Tuning a minibinder against an MTTase N-terminal domain

The target is the MTTase N-terminal domain of tRNA-2-methylthio-N(6)-dimethylallyladenosine synthase from Syntrophus aciditrophicus. The binding site is a largely hydrophobic stretch of helix, loop and strand, dotted with polar and charged residues. The binder is a helical minibinder of 89 residues. Every structure and binding effect described here is computed, not measured in a lab.

Target sequence: KHIYIQTLGCQMNVHDSEQIAALMEEKGYICTEDANEADLIILNTCSIREKAAQKAKSQLGRYRNLKRKKRNLLIGVGGCLAQQLGDELLTKVPDIDFIFGTHNIHQLPDFISRIEK

Starting binder: GDKEQEKLTKEMVKLFKKAKKMSEKENEKFLREFKKVLKKYPGANVNKFIFVLLMAIKSPELKKKLIDEVLKERPEFEKYKDFAELMVQ

Structure prediction before any mutation:
């Protein structure tokens, strides 16, 4: 199974994304640079600035189209994006399967295994 | 289907805005409103709203009650239970 991780924002987000990649690779996931190949998409962003928030919204729109084509596709989003987007996340963004924060990262592999069943 | 999902979305946006601003005095009223919305729209997908509300709510007690209510009304949420409960703290 393939994981596509998109990282937007600061250096702390890059570190978290590297940790997520390592944890999922231990469970047999293969990282891909092509979202079309993915079985799991992680959008790891903390939208501190308006430009980053707009790019995150655009990327979530793209993933909505992919999810319509791939019924098994899972989409996870970093927690601070959810709070910053507010009602736009709830009304205009594709179906998100889960939201995660720093306290959830170590639990992601087990959680993903459970919801894939 | 689509109209039910759209109506649920509008109600959940209202709940999210309340959750961001409310005091602890309003927790029980919020939970009652949440229960009504869940029961009113049984065919609508609620997953992302649950996680968004868990991020916005400050009270761990209210978060636990919200998860319990979702599990009562949406048994399929059981596979998300352990992950959602990690968000309580």
């Amino acid at each position: 199974k393939h994981i596509y991780i998109q990282t937007l924002g600061c250096q702390m987000n890059v570190h978290d994304s590297e940790q997520i990649a390592a944890l999922m690779e231990e469970k047999g996931y293969i990282c891909t640079e092509d979202a079309n190949e993915a079985d799991l998409i992680i959008l790891n962003t903390c939208s501190i600035r308006e430009k980053a928030a707009q790019k995150a919204k655009s990327q979530l729109g793209r993933y909505r189209n992919l999810k319509r084509k791939k019924r098994n596709l899972l989409i996870g989003v970093g927690g601070c994006l959810a709070q910053q987007l507010g009602d736009e996340l709830l009304t205009k963004v594709p179906d998100i399967d889960f939201i995660f924060g720093t306290h959830n990262i170590h639990q992601l592999p087990d959680f993903i295994s459970r919801i894939e069943k | 289907g689509d109209k039910e999902q759209e109506k649920l979305t509008k109600e959940m946006v209202k709940l999210f805005k309340k959750a961001k601003k409310m005091s602890e005095k309003e927790n029980e009223k919020f939970l009652r409103e949440f229960k009504k919305v869940l029961k009113k729209y049984p065919g609508a997908n609620v997953n992302k709203f649950i996680f968004v509300l868990l991020m916005a709510i400050k009270s761990p007690e209210l978060k636990k009650k919200l998860i319990d209510e979702v599990l009562k009304e949406r048994p399929e949420f059981e596979k998300y239970k352990d992950f959602a409960e990690l968000m309580v703290q």

At the start, the binder's helix 1 lies against target D87, L90 and T91. Its helix 3 also covers target L90 and reaches G79, Q83 and the strand residues F98 and I99. Its helix 5 spans that strand and the target helix bearing F111 and I115. Each round makes one or two swaps in the parent, meaning the best binder so far.

Q: Does the F83Y variant lose affinity for the target?

A: Yes, predicted affinity drops. Binder F83, on helix 5, nestles among target F98, F100, N104, L108 and F111. Tyrosine hydrogen bonds to target N104 and the I99 backbone but leaves F98 and F100. The new bonds may not repay the lost aromatic packing.

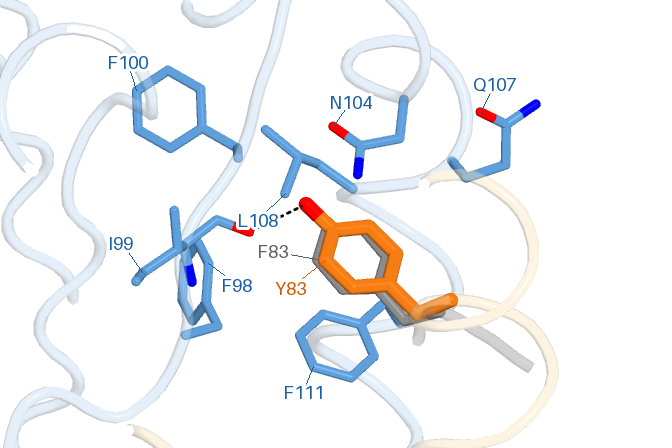
F83Y near target F98, I99, F100 and N104, with the old side chain gray, the new one orange and target residues blue. Dashes in these pictures mark polar contacts in a single prediction; some don't hold up in repeat predictions, and the text doesn't count them.

Q: What's the likely effect of M55D/M87Q?

A: Likely a loss in predicted binding. Binder M55, on helix 3, rests against target G79 and Q83, while M87, on helix 5, only grazes target I99, H103 and N104. The variant cannot be placed reliably, so the cost of making both positions polar is only a possible explanation.

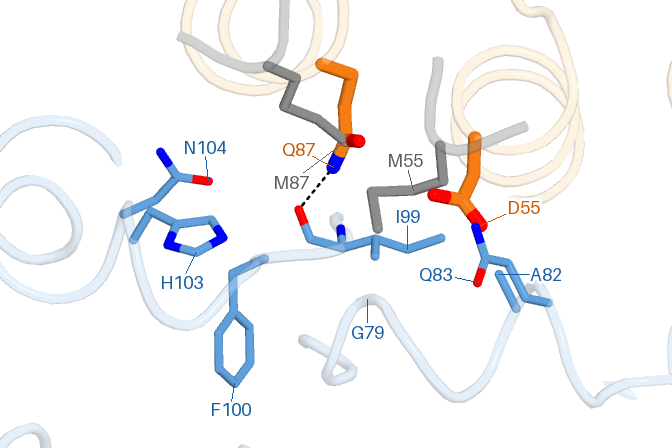
M55D/M87Q with target G79, Q83, I99, H103 and N104.

Q: Is V52F/F83S a gain or a loss for binding?

A: Seemingly a loss, as modelled. On helix 3, binder V52 touches only target L90, and phenylalanine adds A82, L89, V93 and I96. Binder S83, however, gives up nearly all of the old ring's packing. That may outweigh the additions, though either swap could be responsible.

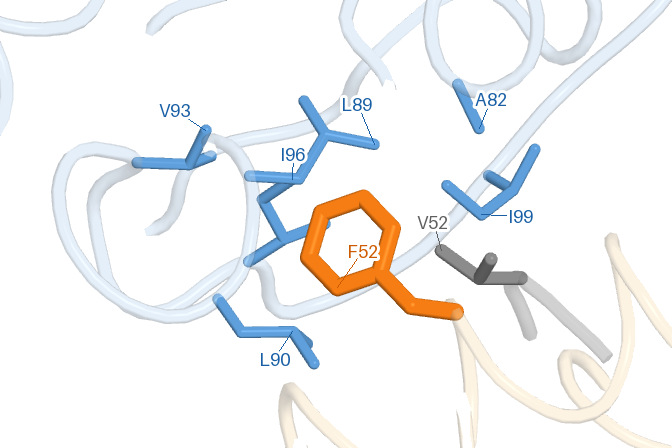
V52F among target A82, L89, L90, V93 and I96.

Q: What does I50F/M55Q do to binding?

A: It is predicted to impair binding. Both positions lie on helix 3, where binder I50 has no lasting contact and M55 meets target G79 and Q83. No dependable pose emerges, so contacts cannot tell us which swap matters.

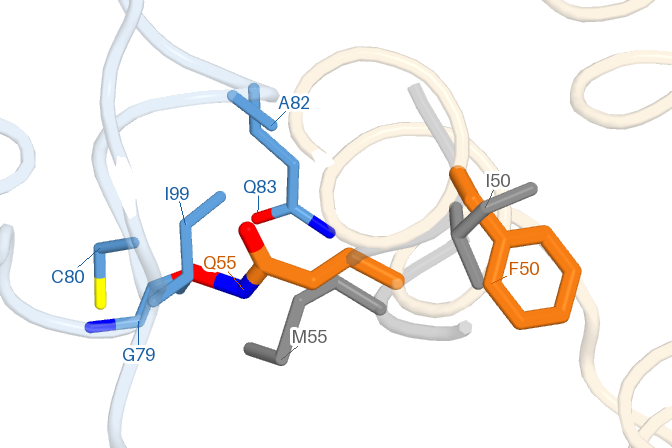
I50F/M55Q with target G79, A82, Q83 and I99.

Q: Can the Y80V variant out-bind the parent?

A: No, it is predicted to tie, and the parent stays. On helix 5, binder Y80 leans on target F111 and I115. Valine keeps I115 and trades F111 for target D97 and F98, suggesting that a ring is optional here.

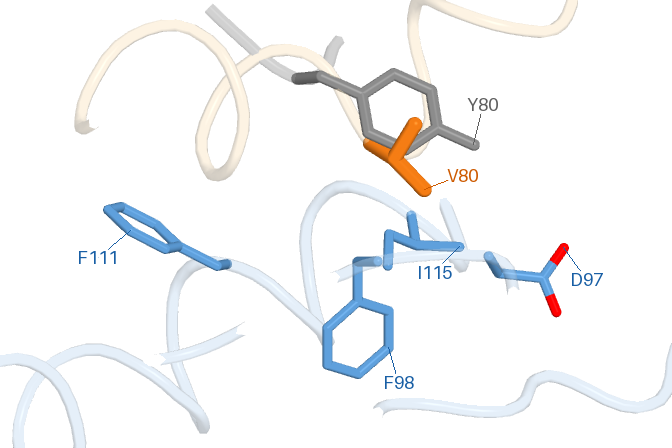
Y80V beside target D97, F98, F111 and I115.

Q: Would replacing the parent with the M55H variant improve our hit?

A: No, it is a computed setback. Histidine still meets target G79 and Q83, adds A82, and hydrogen bonds to the G79 backbone. But the binder's backbone bond to target Q83 goes, and binder F83 loses target F100 and N104. Flexible, nonpolar methionine may fit better than a rigid, polar ring.

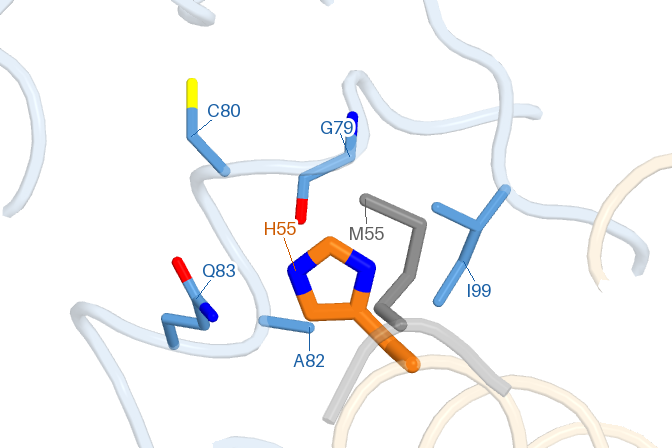
M55H beside target G79, A82 and Q83.

Q: Does the F83K variant lose affinity for the target?

A: Yes, and the predicted loss is large. Lysine puts a charge where the binder's ring sat among target F98, F100, L108 and F111. The resulting pose is unreliable, but burying a charge in such an oily patch is probably costly.

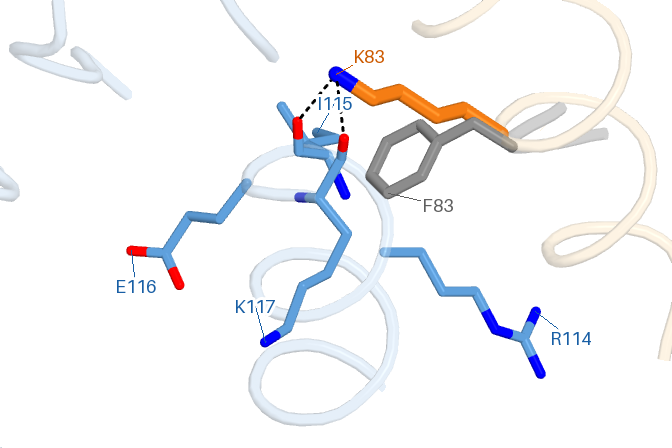
F83K, with the old binder laid onto the new pose, near target R114, I115, E116 and K117.

Q: What's the likely effect of V13M/K79L?

A: Likely no real change in predicted binding, so neither swap is kept. On helix 1, binder M13 retains valine's contact with target L90 and trades D87 for T91. On helix 5, binder position 79 shifts from target I115 to R114. These look like even exchanges.

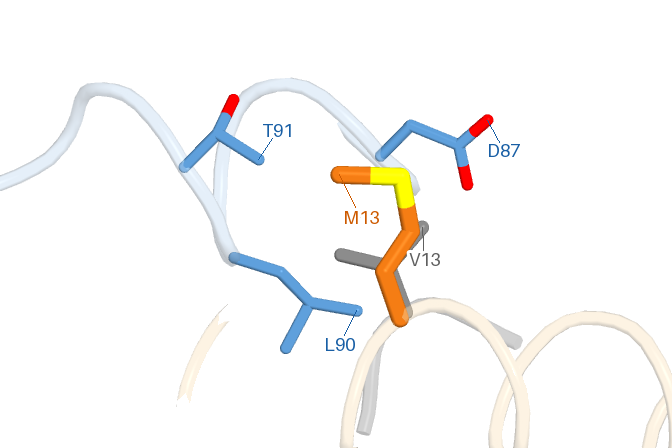
V13M beside target D87, L90 and T91.

Q: Is V13Y a gain or a loss for binding?

A: Seemingly neither; the prediction is a wash. Tyrosine keeps valine's packing against target D87 and L90 and adds a hydrogen bond to D87. Binder K17 meanwhile loses its salt bridge to that aspartate, so one polar contact may simply replace another.

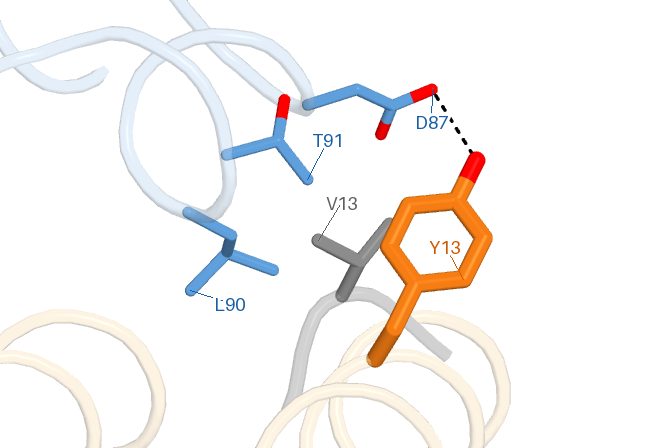
V13Y with target D87, L90 and T91.

Q: What does V13N do to binding?

A: It impairs modelled binding and leaves no trustworthy pose. Valine, methionine and tyrosine at this binder position all offer nonpolar surface to target L90. Small, polar asparagine probably offers too little.

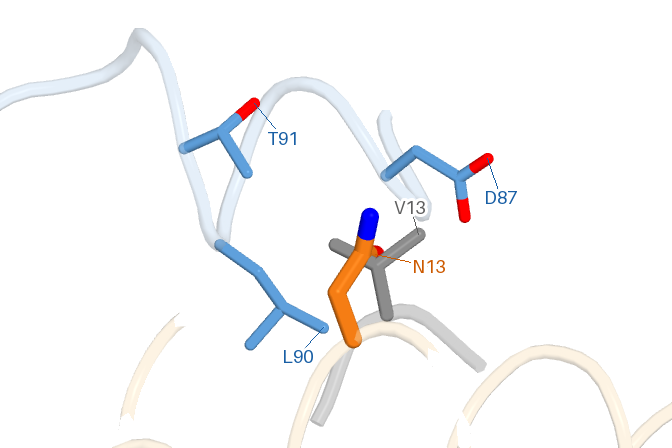
V13N near target D87, L90 and T91.

Q: Can the F83Q variant out-bind the parent?

A: No, it is predicted to fall short. Its placement is uncertain, so the new contacts are unknown. Like tyrosine, serine and lysine, glutamine brings a polar group to a position facing target F98 and F111, which seem to prefer a nonpolar partner.

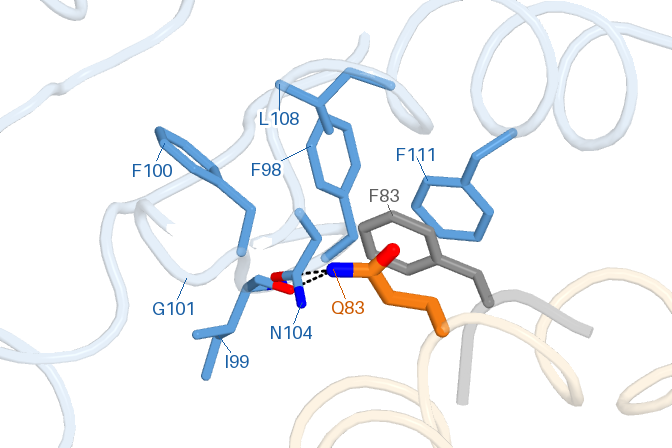
F83Q among target F98, F100, L108 and F111.

Q: Would replacing the parent with the M87F variant improve our hit?

A: Yes, it is a predicted improvement and becomes the parent. Binder M87 skims target I99, H103 and N104, and phenylalanine just as lightly skims I99, F100 and N104. Elsewhere, binder K79 gains a hydrogen bond to the target K117 backbone, and binder F83 reaches target Q107. The ring may help seat helix 5, though its own contacts explain little.

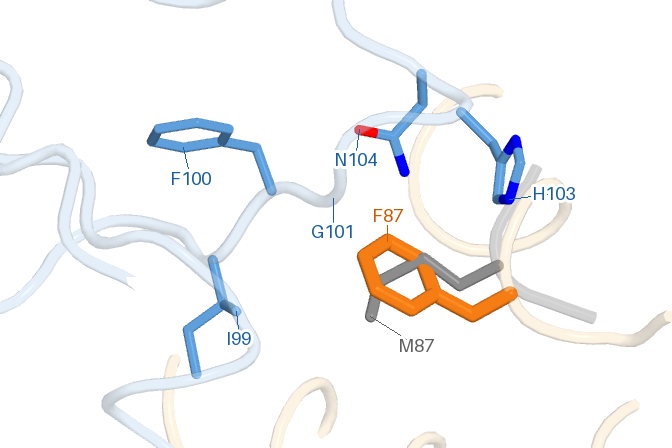
M87F near target I99, F100, H103 and N104.

Q: Does the N45K variant lose affinity for the target?

A: No, it gains predicted affinity, and N45K joins M87F in the parent. Binder N45, in a loop, has no stable partner, whereas lysine lies against target D95. A long, positive side chain plausibly suits this acidic target loop. Nearby, binder N47 gains a hydrogen bond to the target D97 backbone, and binder K48 adds packing with target L89 and I96.

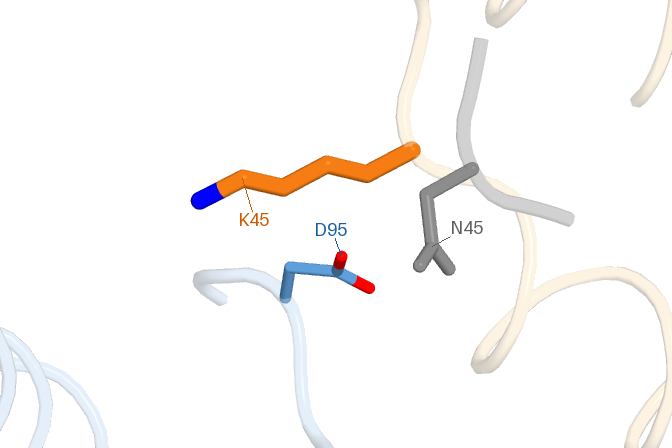
N45K beside target D95.

Q: What's the likely effect of K17N/V52F?

A: Likely a loss in computed binding. Binder position 17, on helix 1, hardly reaches target D87 before or after. Binder F52 adds target A82, I96 and I99 to valine's L89 and L90, but binder K45 and N47 let go of target D95 and D97. The bulky ring may shift the binder off that loop, although V52F is not isolated here.

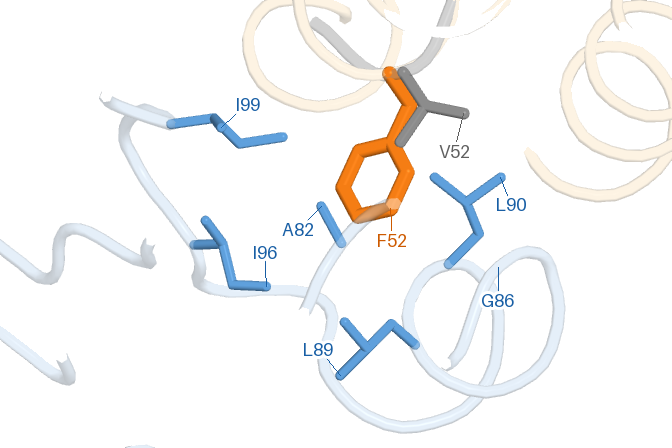
V52F among target A82, L89, L90, I96 and I99.

Q: Is K45N/V46I a gain or a loss for binding?

A: Seemingly a loss, by prediction. Back as asparagine, binder residue 45 only brushes target D95, and binder N47 loses its bond to the target D97 backbone. Loop position 46 of the binder makes no lasting contact either way. Since N45K helped alone, undoing it is the likelier cause.

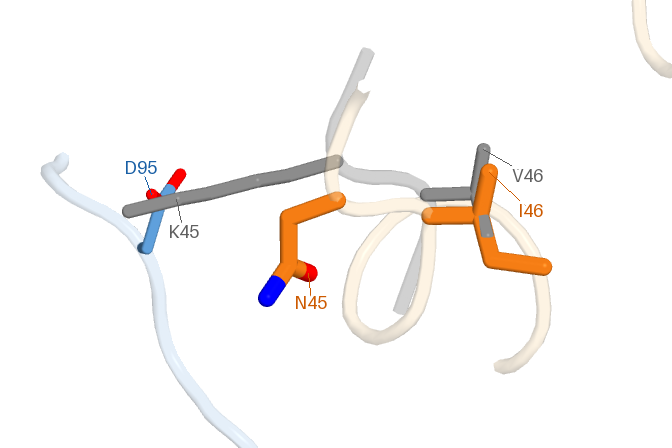
K45N/V46I with target D95.

Q: What does T9I/F51L do to binding?

A: It sharply impairs predicted binding. Binder position 9, on helix 1, still touches target T91, and position 51, on helix 3, still touches target F98 and I99, so the local contacts do not explain the drop. Binder K45 and N47 do lose target D95 and D97, hinting at a shifted fit that neither swap can be blamed for alone.

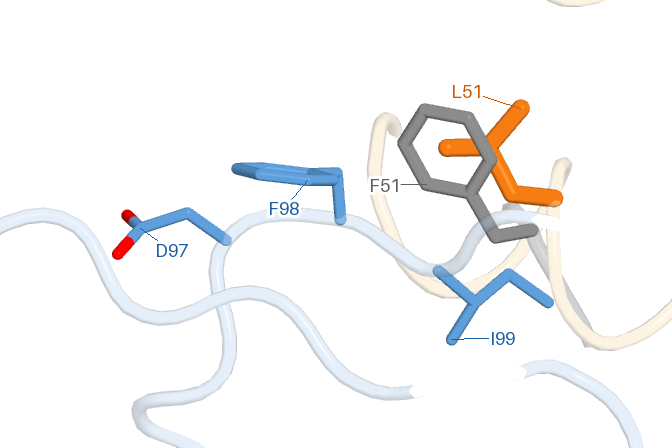
F51L beside target D97, F98 and I99.

Q: Can the L8F/F83M variant out-bind the parent?

A: Yes, it is predicted to, and both swaps carry forward. Binder position 8, on helix 1, has no consistent contact in either form. Binder M83 keeps only target F98 and F111 from the ring's partners, while binder D82 and L86 gain target F111, and binder F87 settles against target I99. A flexible but still nonpolar residue may let its neighbours fit better, though L8F could also contribute.

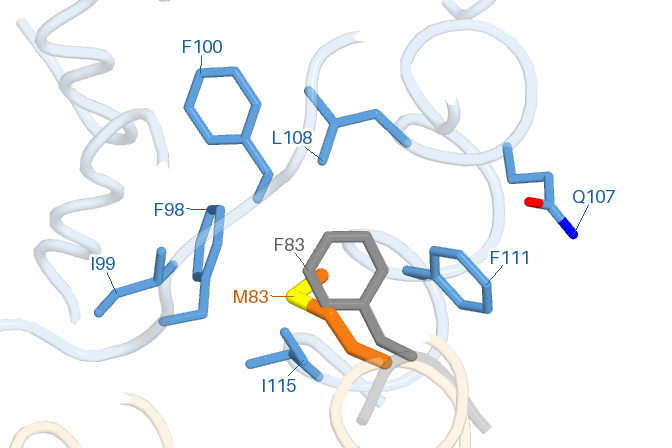
F83M among target F98, F100, L108 and F111.

Q: Would replacing the parent with the K17R variant improve our hit?

A: No, it is modelled as a lateral change and is not kept. Arginine turns lysine's glancing contact with target D87 into a salt bridge, while binder F87 loses target F100. Surface salt bridges compete with water, which may limit the benefit.

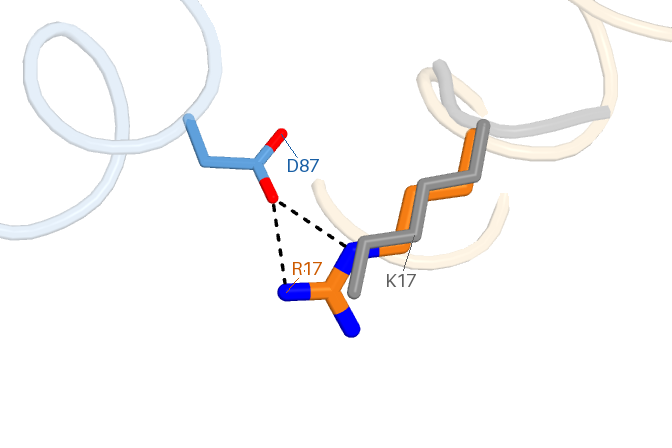
K17R beside target D87.

Q: Does the F16Y variant lose affinity for the target?

A: No, predicted affinity is preserved, and the parent stays. Either ring at this helix 1 position covers target G86, D87 and L90, so the hydroxyl seems tolerated. Some contacts elsewhere lapse, including the salt bridge from binder K45 to target D95, without a clear cost.

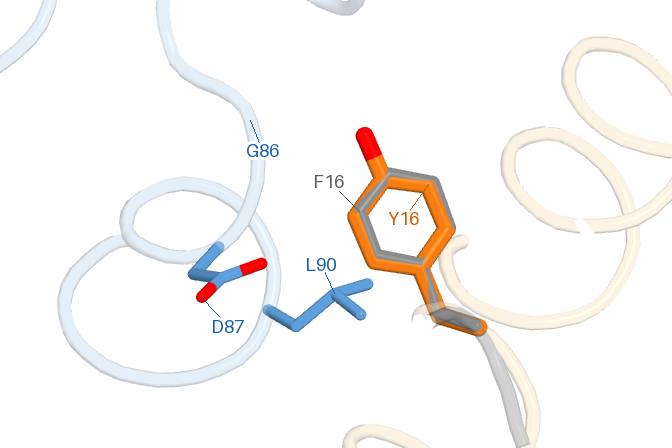
F16Y beside target G86, D87 and L90.

The best design overall is L8F/N45K/F83M/M87F. It is predicted to bind far better than the starting binder, with moderate confidence in the modelled interface.

Final binder: GDKEQEKFTKEMVKLFKKAKKMSEKENEKFLREFKKVLKKYPGAKVNKFIFVLLMAIKSPELKKKLIDEVLKERPEFEKYKDMAELFVQ

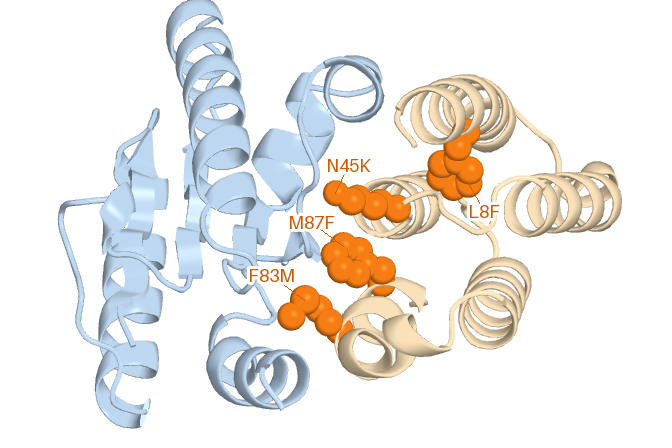
The whole final complex, with the target pale blue, the binder pale orange and side chains that differ from the start as orange spheres.

So what does this target want? The predictions favor nonpolar cover over two neighbouring patches. Binder V13, F16, F49 and V52 surround target L90, while binder K48 hydrogen bonds to the target backbone there. Binder F51, M83, L86 and F87 cover the target's F98 to F100 strand and F111, and binder M55 links that strand to target G79, A82 and Q83. Phenylalanine is preferred over methionine at binder position 87, and position 83 does best as methionine, seen only alongside L8F.

At the edges, the predictions favor lysine at binder position 45, facing target D95, with binder N47 holding the target D97 backbone. Binder D82 also pairs with target R114. Added polar contacts to target D87 bring no clear gain, and binder positions 13, 16 and 80 tolerate some variety among hydrophobic and aromatic residues.

The predictions disfavor polar or charged side chains at binder positions 83 and 55, and asparagine at 13. V52F and T9I/F51L also call for caution, though that evidence comes only from paired swaps. Extra contacts at one position are no sure gain, so check what the rest of the interface gives up.